The target was ribosomal protein L38e from Hexamitinae. The site was a strongly basic patch of its strands and neighbouring loops, with a few hydrophobic side chains among the lysines and arginines. All structures and binding effects described here were computed, and none was measured.

Target sequence: MPASINQEQFEKIVATQTVAELRVKRIERGNNQGHMKLKLRTPRRLYTLYLKDPGVAKTLVKAAQTKNIQIVKFKHGKRV

Starting design, an 87-residue minibinder: ELEEYIWVNRIDGRIIIFVDEFAFDENGVYNPFPDDVEIELPDEGLSRREIFNRIYNEFIRLRREGRIRGSPSLLRRIARAIMRRLQ

Computed backbone of the complex, before any changes:
Amino acid sequence: MPASINQEQFEKIVATQTVAELRVKRIERGNNQGHMKLKLRTPRRLYTLYLKDPGVAKTLVKAAQTKNIQIVKFKHGKRV
Amino acid sequence: ELEEYIWVNRIDGRIIIFVDEFAFDENGVYNPFPDDVEIELPDEGLSRREIFNRIYNEFIRLRREGRIRGSPSLLRRIARAIMRRLQ
Repeated sequence: MPASINQEQFEKIVATQTVAELRVKRIERGNNQGHMKLKLRTPRRLYTLYLKDPGVAKTLVKAAQTKNIQIVKFKHGKRV
Repeated sequence: ELEEYIWVNRIDGRIIIFVDEFAFDENGVYNPFPDDVEIELPDEGLSRREIFNRIYNEFIRLRREGRIRGSPSLLRRIARAIMRRLQ
């Protein structure tokens, strides 16, 4: 059901598909606190990249911004 | 609020519905939708009542399977919000 992807797939989607937005979520509780989910929303699918390293996430967000993809960030379950 | 987590697209003769994961619901429950939910329905042949029932029944099935844990009232609100996006 969820479409989990790796970094290579993420970069390919950003390069080759129409992406409506990139949703940036940090895990706020539990053993994985601080890990990141980067979600690419397309008309057909919501793709999720899971990253332990926020530095890698920052680099990927910046690359998406150069493609004029809308970035949507969340804090405490709310868009910021 | 809910509208930031719900998308409804009509594409290739199908209705495609996404509900993104929630970190907290309005009652403070953590991760009521811990993963995305995707529902796909035919774009023709269903009344609005049938569409709502299919969406809500899928949410209830997922809840029974432990894949989501939102309250029935939350699930109905989400289903109604999905219906508002079907134009």

At the start, binder D12, D20, E21, D36 and E38 formed salt bridges with the target, while binder Y5, W7, I11 and F18 packed against it. Each variant was made from the best design so far, called the parent, and compared with it. Mutations always refer to the binder.

Once N9R was in the sequence, predicted affinity was much lower. Binder N9, in the first strand, had donated a hydrogen bond to the backbone of target P43, and the variant could not be placed on the target with confidence. Arginine was probably too long to keep that bond, and it brought positive charge close to target R44.

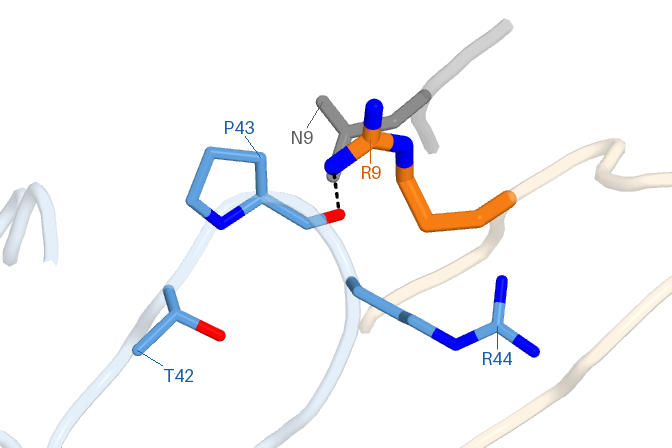
N9R near target T42, P43 and R44, with the old side chain in gray, the new one in orange and target residues in blue. In every panel, a dashed line is a polar contact in that particular model; some don't hold up in repeat predictions, and the text doesn't count them.

Against the parent, the E4D variant tied on predicted affinity and was not kept. Either acid at this loop position made a backbone hydrogen bond to target R23 and lay against target R79. Aspartate added a salt bridge with R79, but a charge pair that is probably open to water may gain little.

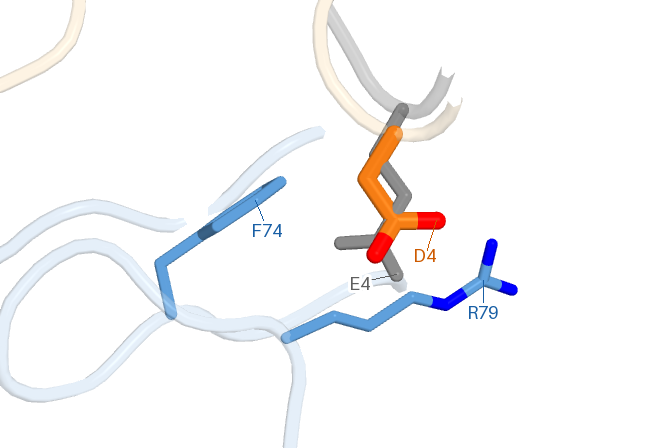
E4D with target F74 and R79.

E21R with E38I greatly weakened predicted binding. Binder E21, in a loop, had paired with target K37 and K39, and binder E38, in the third strand, with target R45. No reliable complex emerged. Reversing a charge among lysines was a plausible cause, though the two mutations could not be separated.

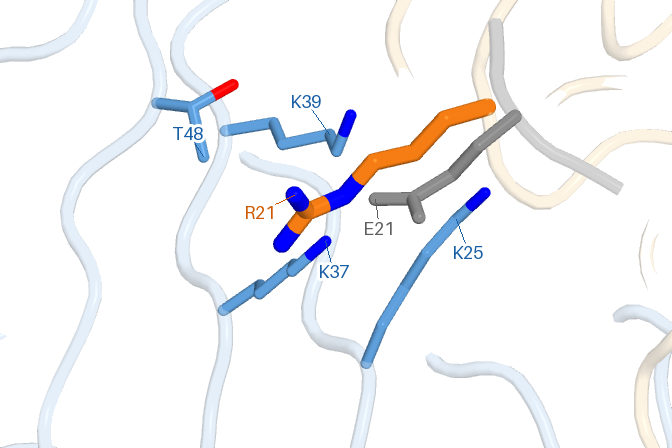
E21R laid onto the parent's pose, with target K25, K37, K39 and T48.

For F18A with F24N, predicted binding was lower. Binder F18, in the second strand, had packed against target R44 and R45, whereas alanine only grazed target R41. In a binder loop, F24 had just brushed target H76, and asparagine made no lasting contact. Position 18 gave up more packing and was the likelier source of the loss.

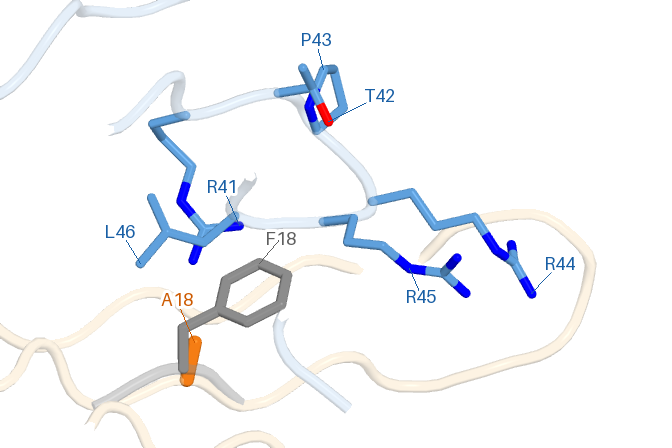
F18A beside target R41 through L46.

With D12T and D36Y in place, predicted affinity fell sharply, and the binding mode became uncertain. Both mutations removed loop acids. Binder D12 had paired with target R44, while binder D36 had paired with target K39, packed against L46 and hydrogen-bonded to T48. Neither replacement could form a salt bridge, so either might have been responsible.

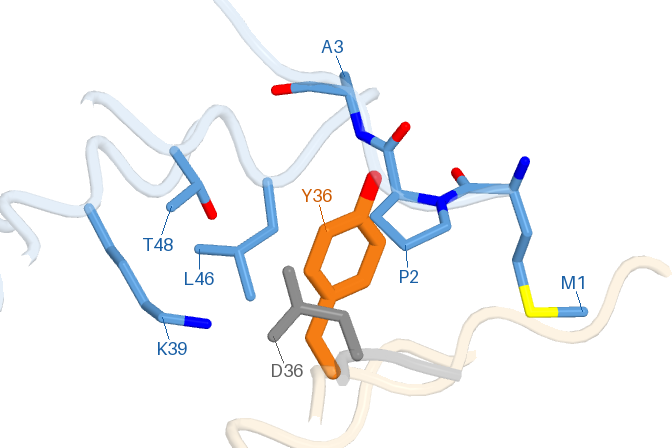
D36Y laid onto the parent's pose, with target M1, P2, A3, K39, L46 and T48.

The D12E and F18L variant beat the parent on predicted affinity and replaced it. Glutamate kept the salt bridge with target R44, leucine kept the packing against target R44 and R45, and binder I11 gained contact with target P43. A longer acid or a smaller hydrophobic side chain may have let the strands settle better, but neither was tested alone.

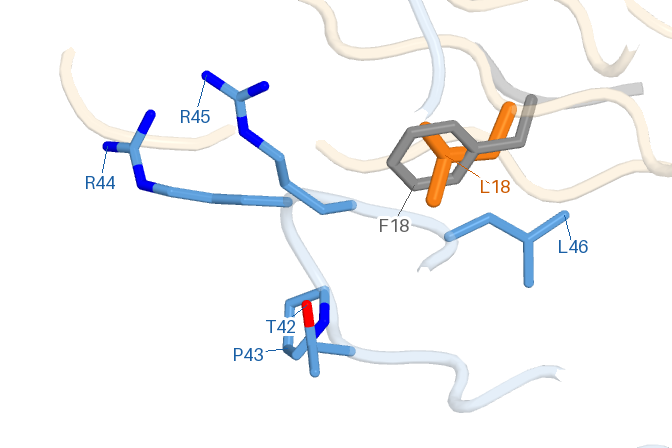
F18L beside target T42 through L46.

G28D improved predicted binding and was carried forward. The loop glycine had made a backbone hydrogen bond to target R29, yet aspartate had no persistent contact, so the local contacts did not explain the gain. Elsewhere, binder F22 gained packing against target R23 and K25, and binder L18 against target L46. Binder E4 lost a salt bridge with target R79, and binder D20 lost contacts with target K25 and L46. A reshaped loop or the extra negative charge may have helped.

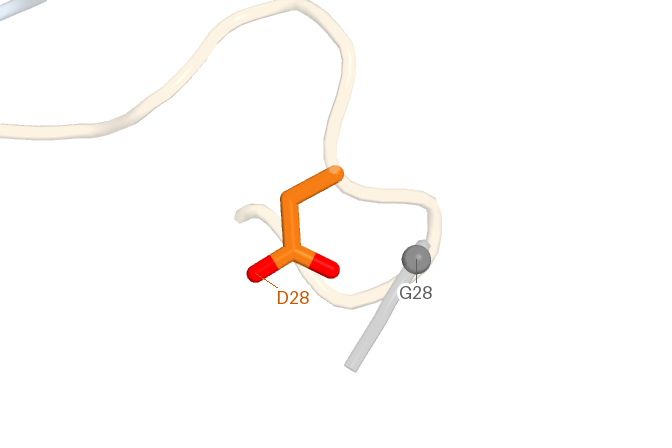
G28D with the old binder laid onto the new pose, and no target residue close enough to be drawn.

For E4D with Y5F, predicted binding held about steady, and the parent stayed. Aspartate again paired with target R79. Phenylalanine, in the same loop, kept the tyrosine's packing against target F74 and also touched G77. Binder E21 gained a salt bridge with target K25, and binder F22 reached target V24, without clear benefit. The tyrosine hydroxyl appeared dispensable.

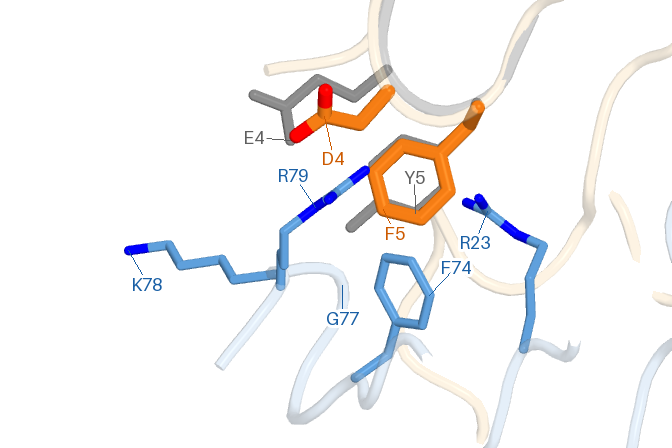
Y5F and E4D with target R23, F74, G77, K78 and R79.

Once D36I and R67Q were introduced, predicted affinity was much lower, and no dependable pose was found. Binder R67, in a loop, had made no regular contact with the target, whereas binder D36 had paired with target K39 and packed against L46. Suspicion therefore fell on losing the acid at 36, although an effect of R67Q on the fold remained possible.

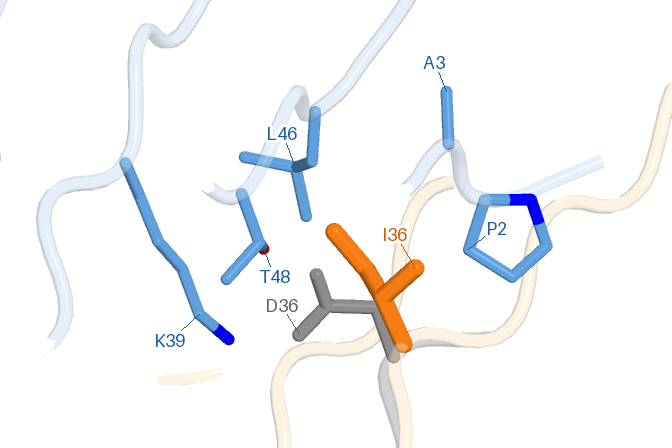
D36I laid onto the parent's pose, with target P2, A3, K39, L46 and T48.

Against the parent, the N9R and F22E variant lost heavily on predicted affinity. Binder N9 had both bonded to and packed against target P43. Binder F22, in a loop, had lain against target R23, K25, K37, K39 and F74. The variant had no trustworthy pose, but N9R had done this alone before, so little could be inferred about position 22.

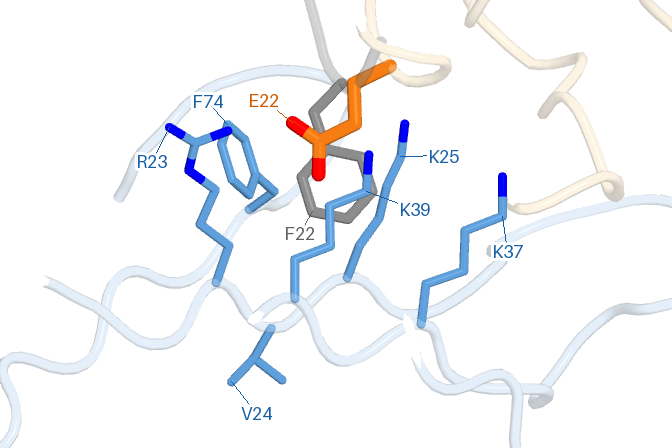
F22E with target R23, V24, K25, K37, K39 and F74.

Y5I with F22E severely weakened predicted binding, again leaving the pose unresolved. Binder Y5 and F22 had both packed against target F74, and this variant removed both rings. Their flat surfaces probably suited that area better than a branched or charged side chain, though each mutation's share was unknown.

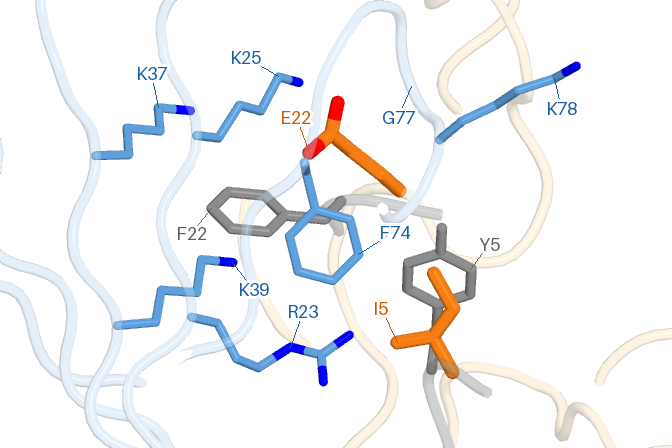
F22E and Y5I laid onto the parent's pose, with target R23, K25, K37, K39, F74, G77 and K78.

For Y5F with E38G, predicted binding was higher, and this variant became the parent. Binder F5 still packed against target F74. Binder E38 had paired with target R45, bonded to the backbone of M1 and L46, and packed against M1 and P2; glycine barely reached M1 and P2. Binder L18 traded target L46 for M1, binder D20 picked up L46, and binder F22 reached target V24. Removing the glutamate may have made room at the target's N-terminus. The earlier tie involving Y5F pointed toward E38G as the cause, without isolating it.

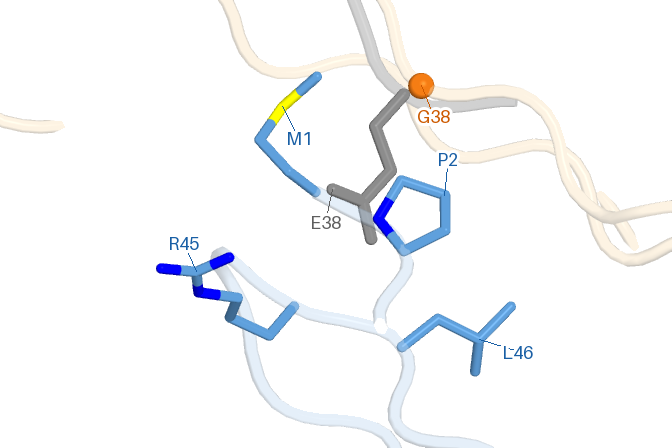
E38G with target M1, P2, R45 and L46.

With L18E in the sequence, predicted affinity dropped far below the parent's. Leucine had packed against target M1 and R45. Glutamate kept those contacts and added a salt bridge with target R41 and hydrogen bonds to the backbone of M1 and L46. However, binder N9 and I11 lost their packing against target P43, and binder I16 lost target R44. The new polar bonds probably did not repay the cost of burying a charge and disturbing the neighbouring strands.

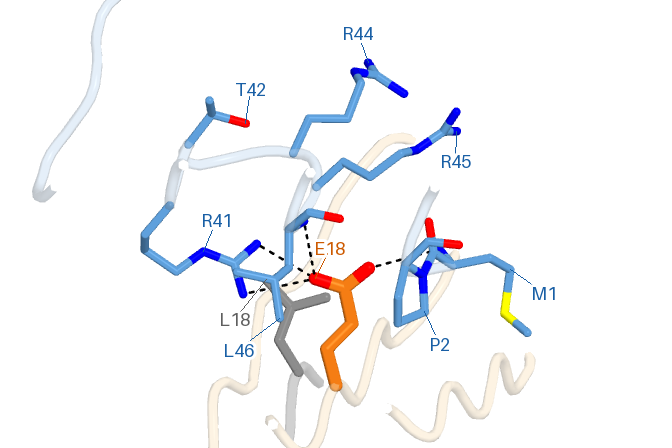
L18E with target M1, P2, R41, T42, R44, R45 and L46.

The E21L and D25S variant lost to the parent by a wide margin on predicted affinity. Binder E21 had formed salt bridges with target K25, K37 and K39, and leucine held no contact at all. Loop position 25 of the binder was marginal throughout, skimming target H76 before and K25 after. The pose shifted, and binder N9 stopped packing against target P43. As with E21R, losing the acid that faced the lysines was the likeliest explanation.

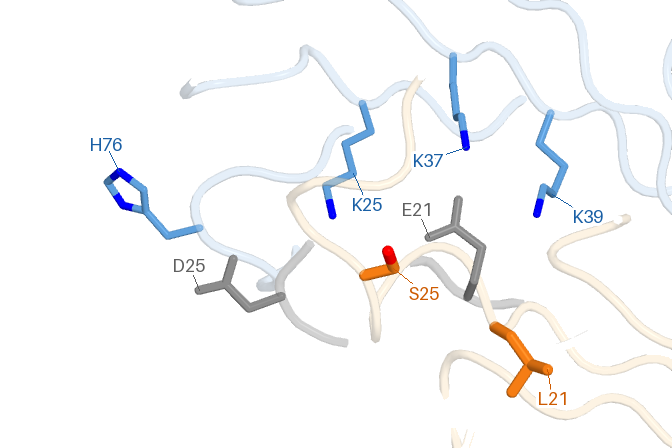
E21L and D25S with target K25, K37, K39 and H76.

L18W with D36Y strongly weakened predicted binding. Tryptophan packed against target M1 and P2 but lost R45. Tyrosine kept only target P2, giving up the aspartate's links to K39, L46 and T48. The binder moved, its W7 left target R23, and its N9 lost the hydrogen bond to target P43. Two bulky rings may have crowded the target's N-terminus, and the missing acid probably also mattered.

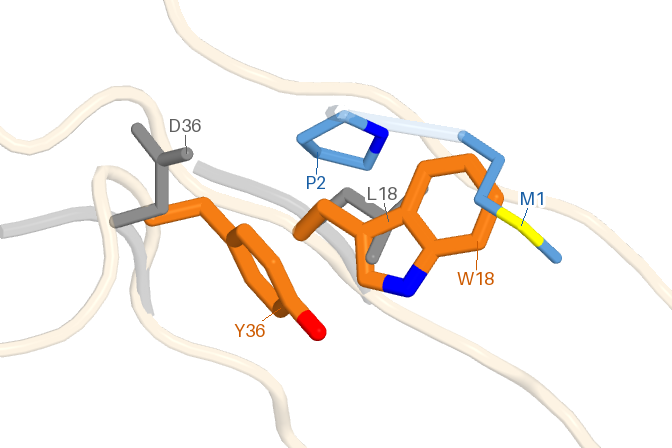
L18W and D36Y with target M1 and P2, the old binder laid onto the new pose.

For F22E alone, predicted binding was much lower. The phenylalanine had spread across target R23, V24, K25, K37, K39 and F74, whereas glutamate contacted only K25, forming a salt bridge. Lysine and arginine have long hydrocarbon stems, and a ring covering them was apparently worth more than another charge pair.

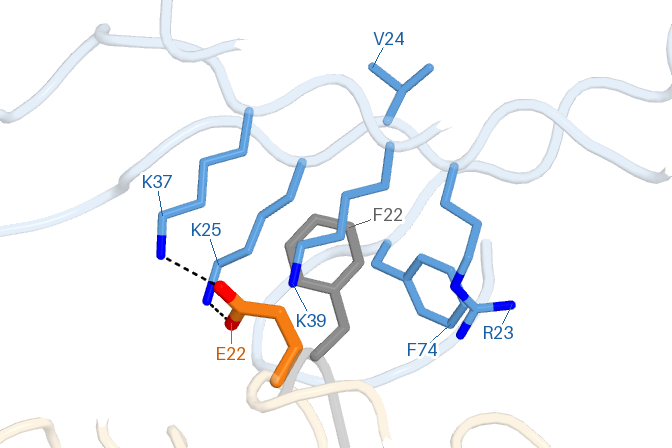
F22E with target R23, V24, K25, K37, K39 and F74.

Once F22V and V37A were in the sequence, predicted affinity was far lower. Valine at 22 kept none of the ring's contacts, while binder position 37, in the third strand, only grazed target P2 either way. Hydrophobicity alone seemed insufficient at 22, where valine probably lacked the reach, though V37A might also have unsettled the strand.

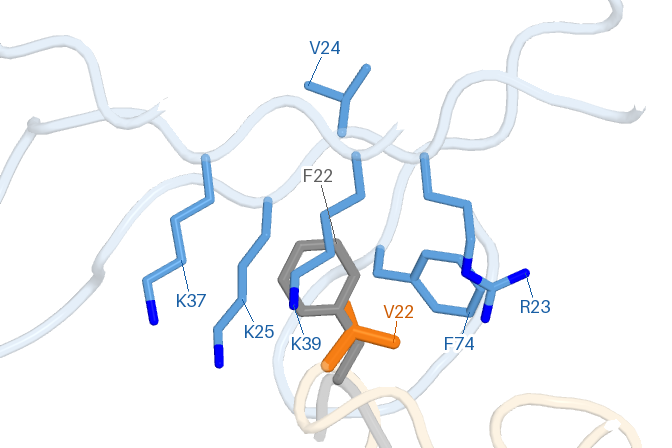
F22V with target R23, V24, K25, K37, K39 and F74.

The best design overall carried Y5F, D12E, F18L, G28D and E38G. Its modelled interface was confident, and its predicted binding was far better than the starting design's.

Final sequence: ELEEFIWVNRIEGRIIILVDEFAFDENDVYNPFPDDVGIELPDEGLSRREIFNRIYNEFIRLRREGRIRGSPSLLRRIARAIMRRLQ

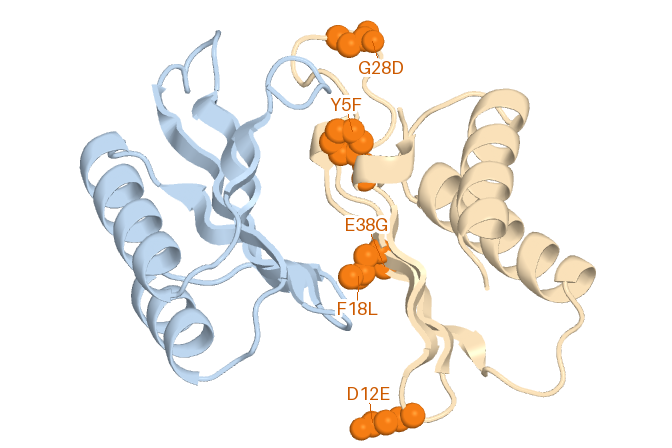
The whole final complex, with the target in pale blue, the binder in pale orange and side chains that differ from the start as orange spheres.

The predictions favored a binder that combined acids with well-fitted hydrophobic packing. The clearest preferences were for phenylalanine at binder 22, over the target's basic side chains and F74, and for a small polar asparagine at 9, bonded to the backbone of target P43. Position 18 did best with a medium-sized hydrophobic residue, leucine, against target M1 and R45. Either aromatic residue tried at 5 served against target F74. Binder W7, I11 and I16 supplied further packing but were never varied.

Acids were favored at binder 21, facing target K25, K37 and K39, at 36, facing K39 and T48, and at 12, facing R44, although all of that evidence came from paired mutations. Binder D20, E26 and E40 made further, untested salt bridges. Aspartate at 28 helped without steady contact, glycine at 38 was part of a predicted gain, and position 4 accepted either acid. The predictions argued against arginine at 9 or 21, against replacing D36 with a hydrophobic residue, against shrinking F22, and against trading the packing at 18 or 22 for a salt bridge, however basic the surrounding surface.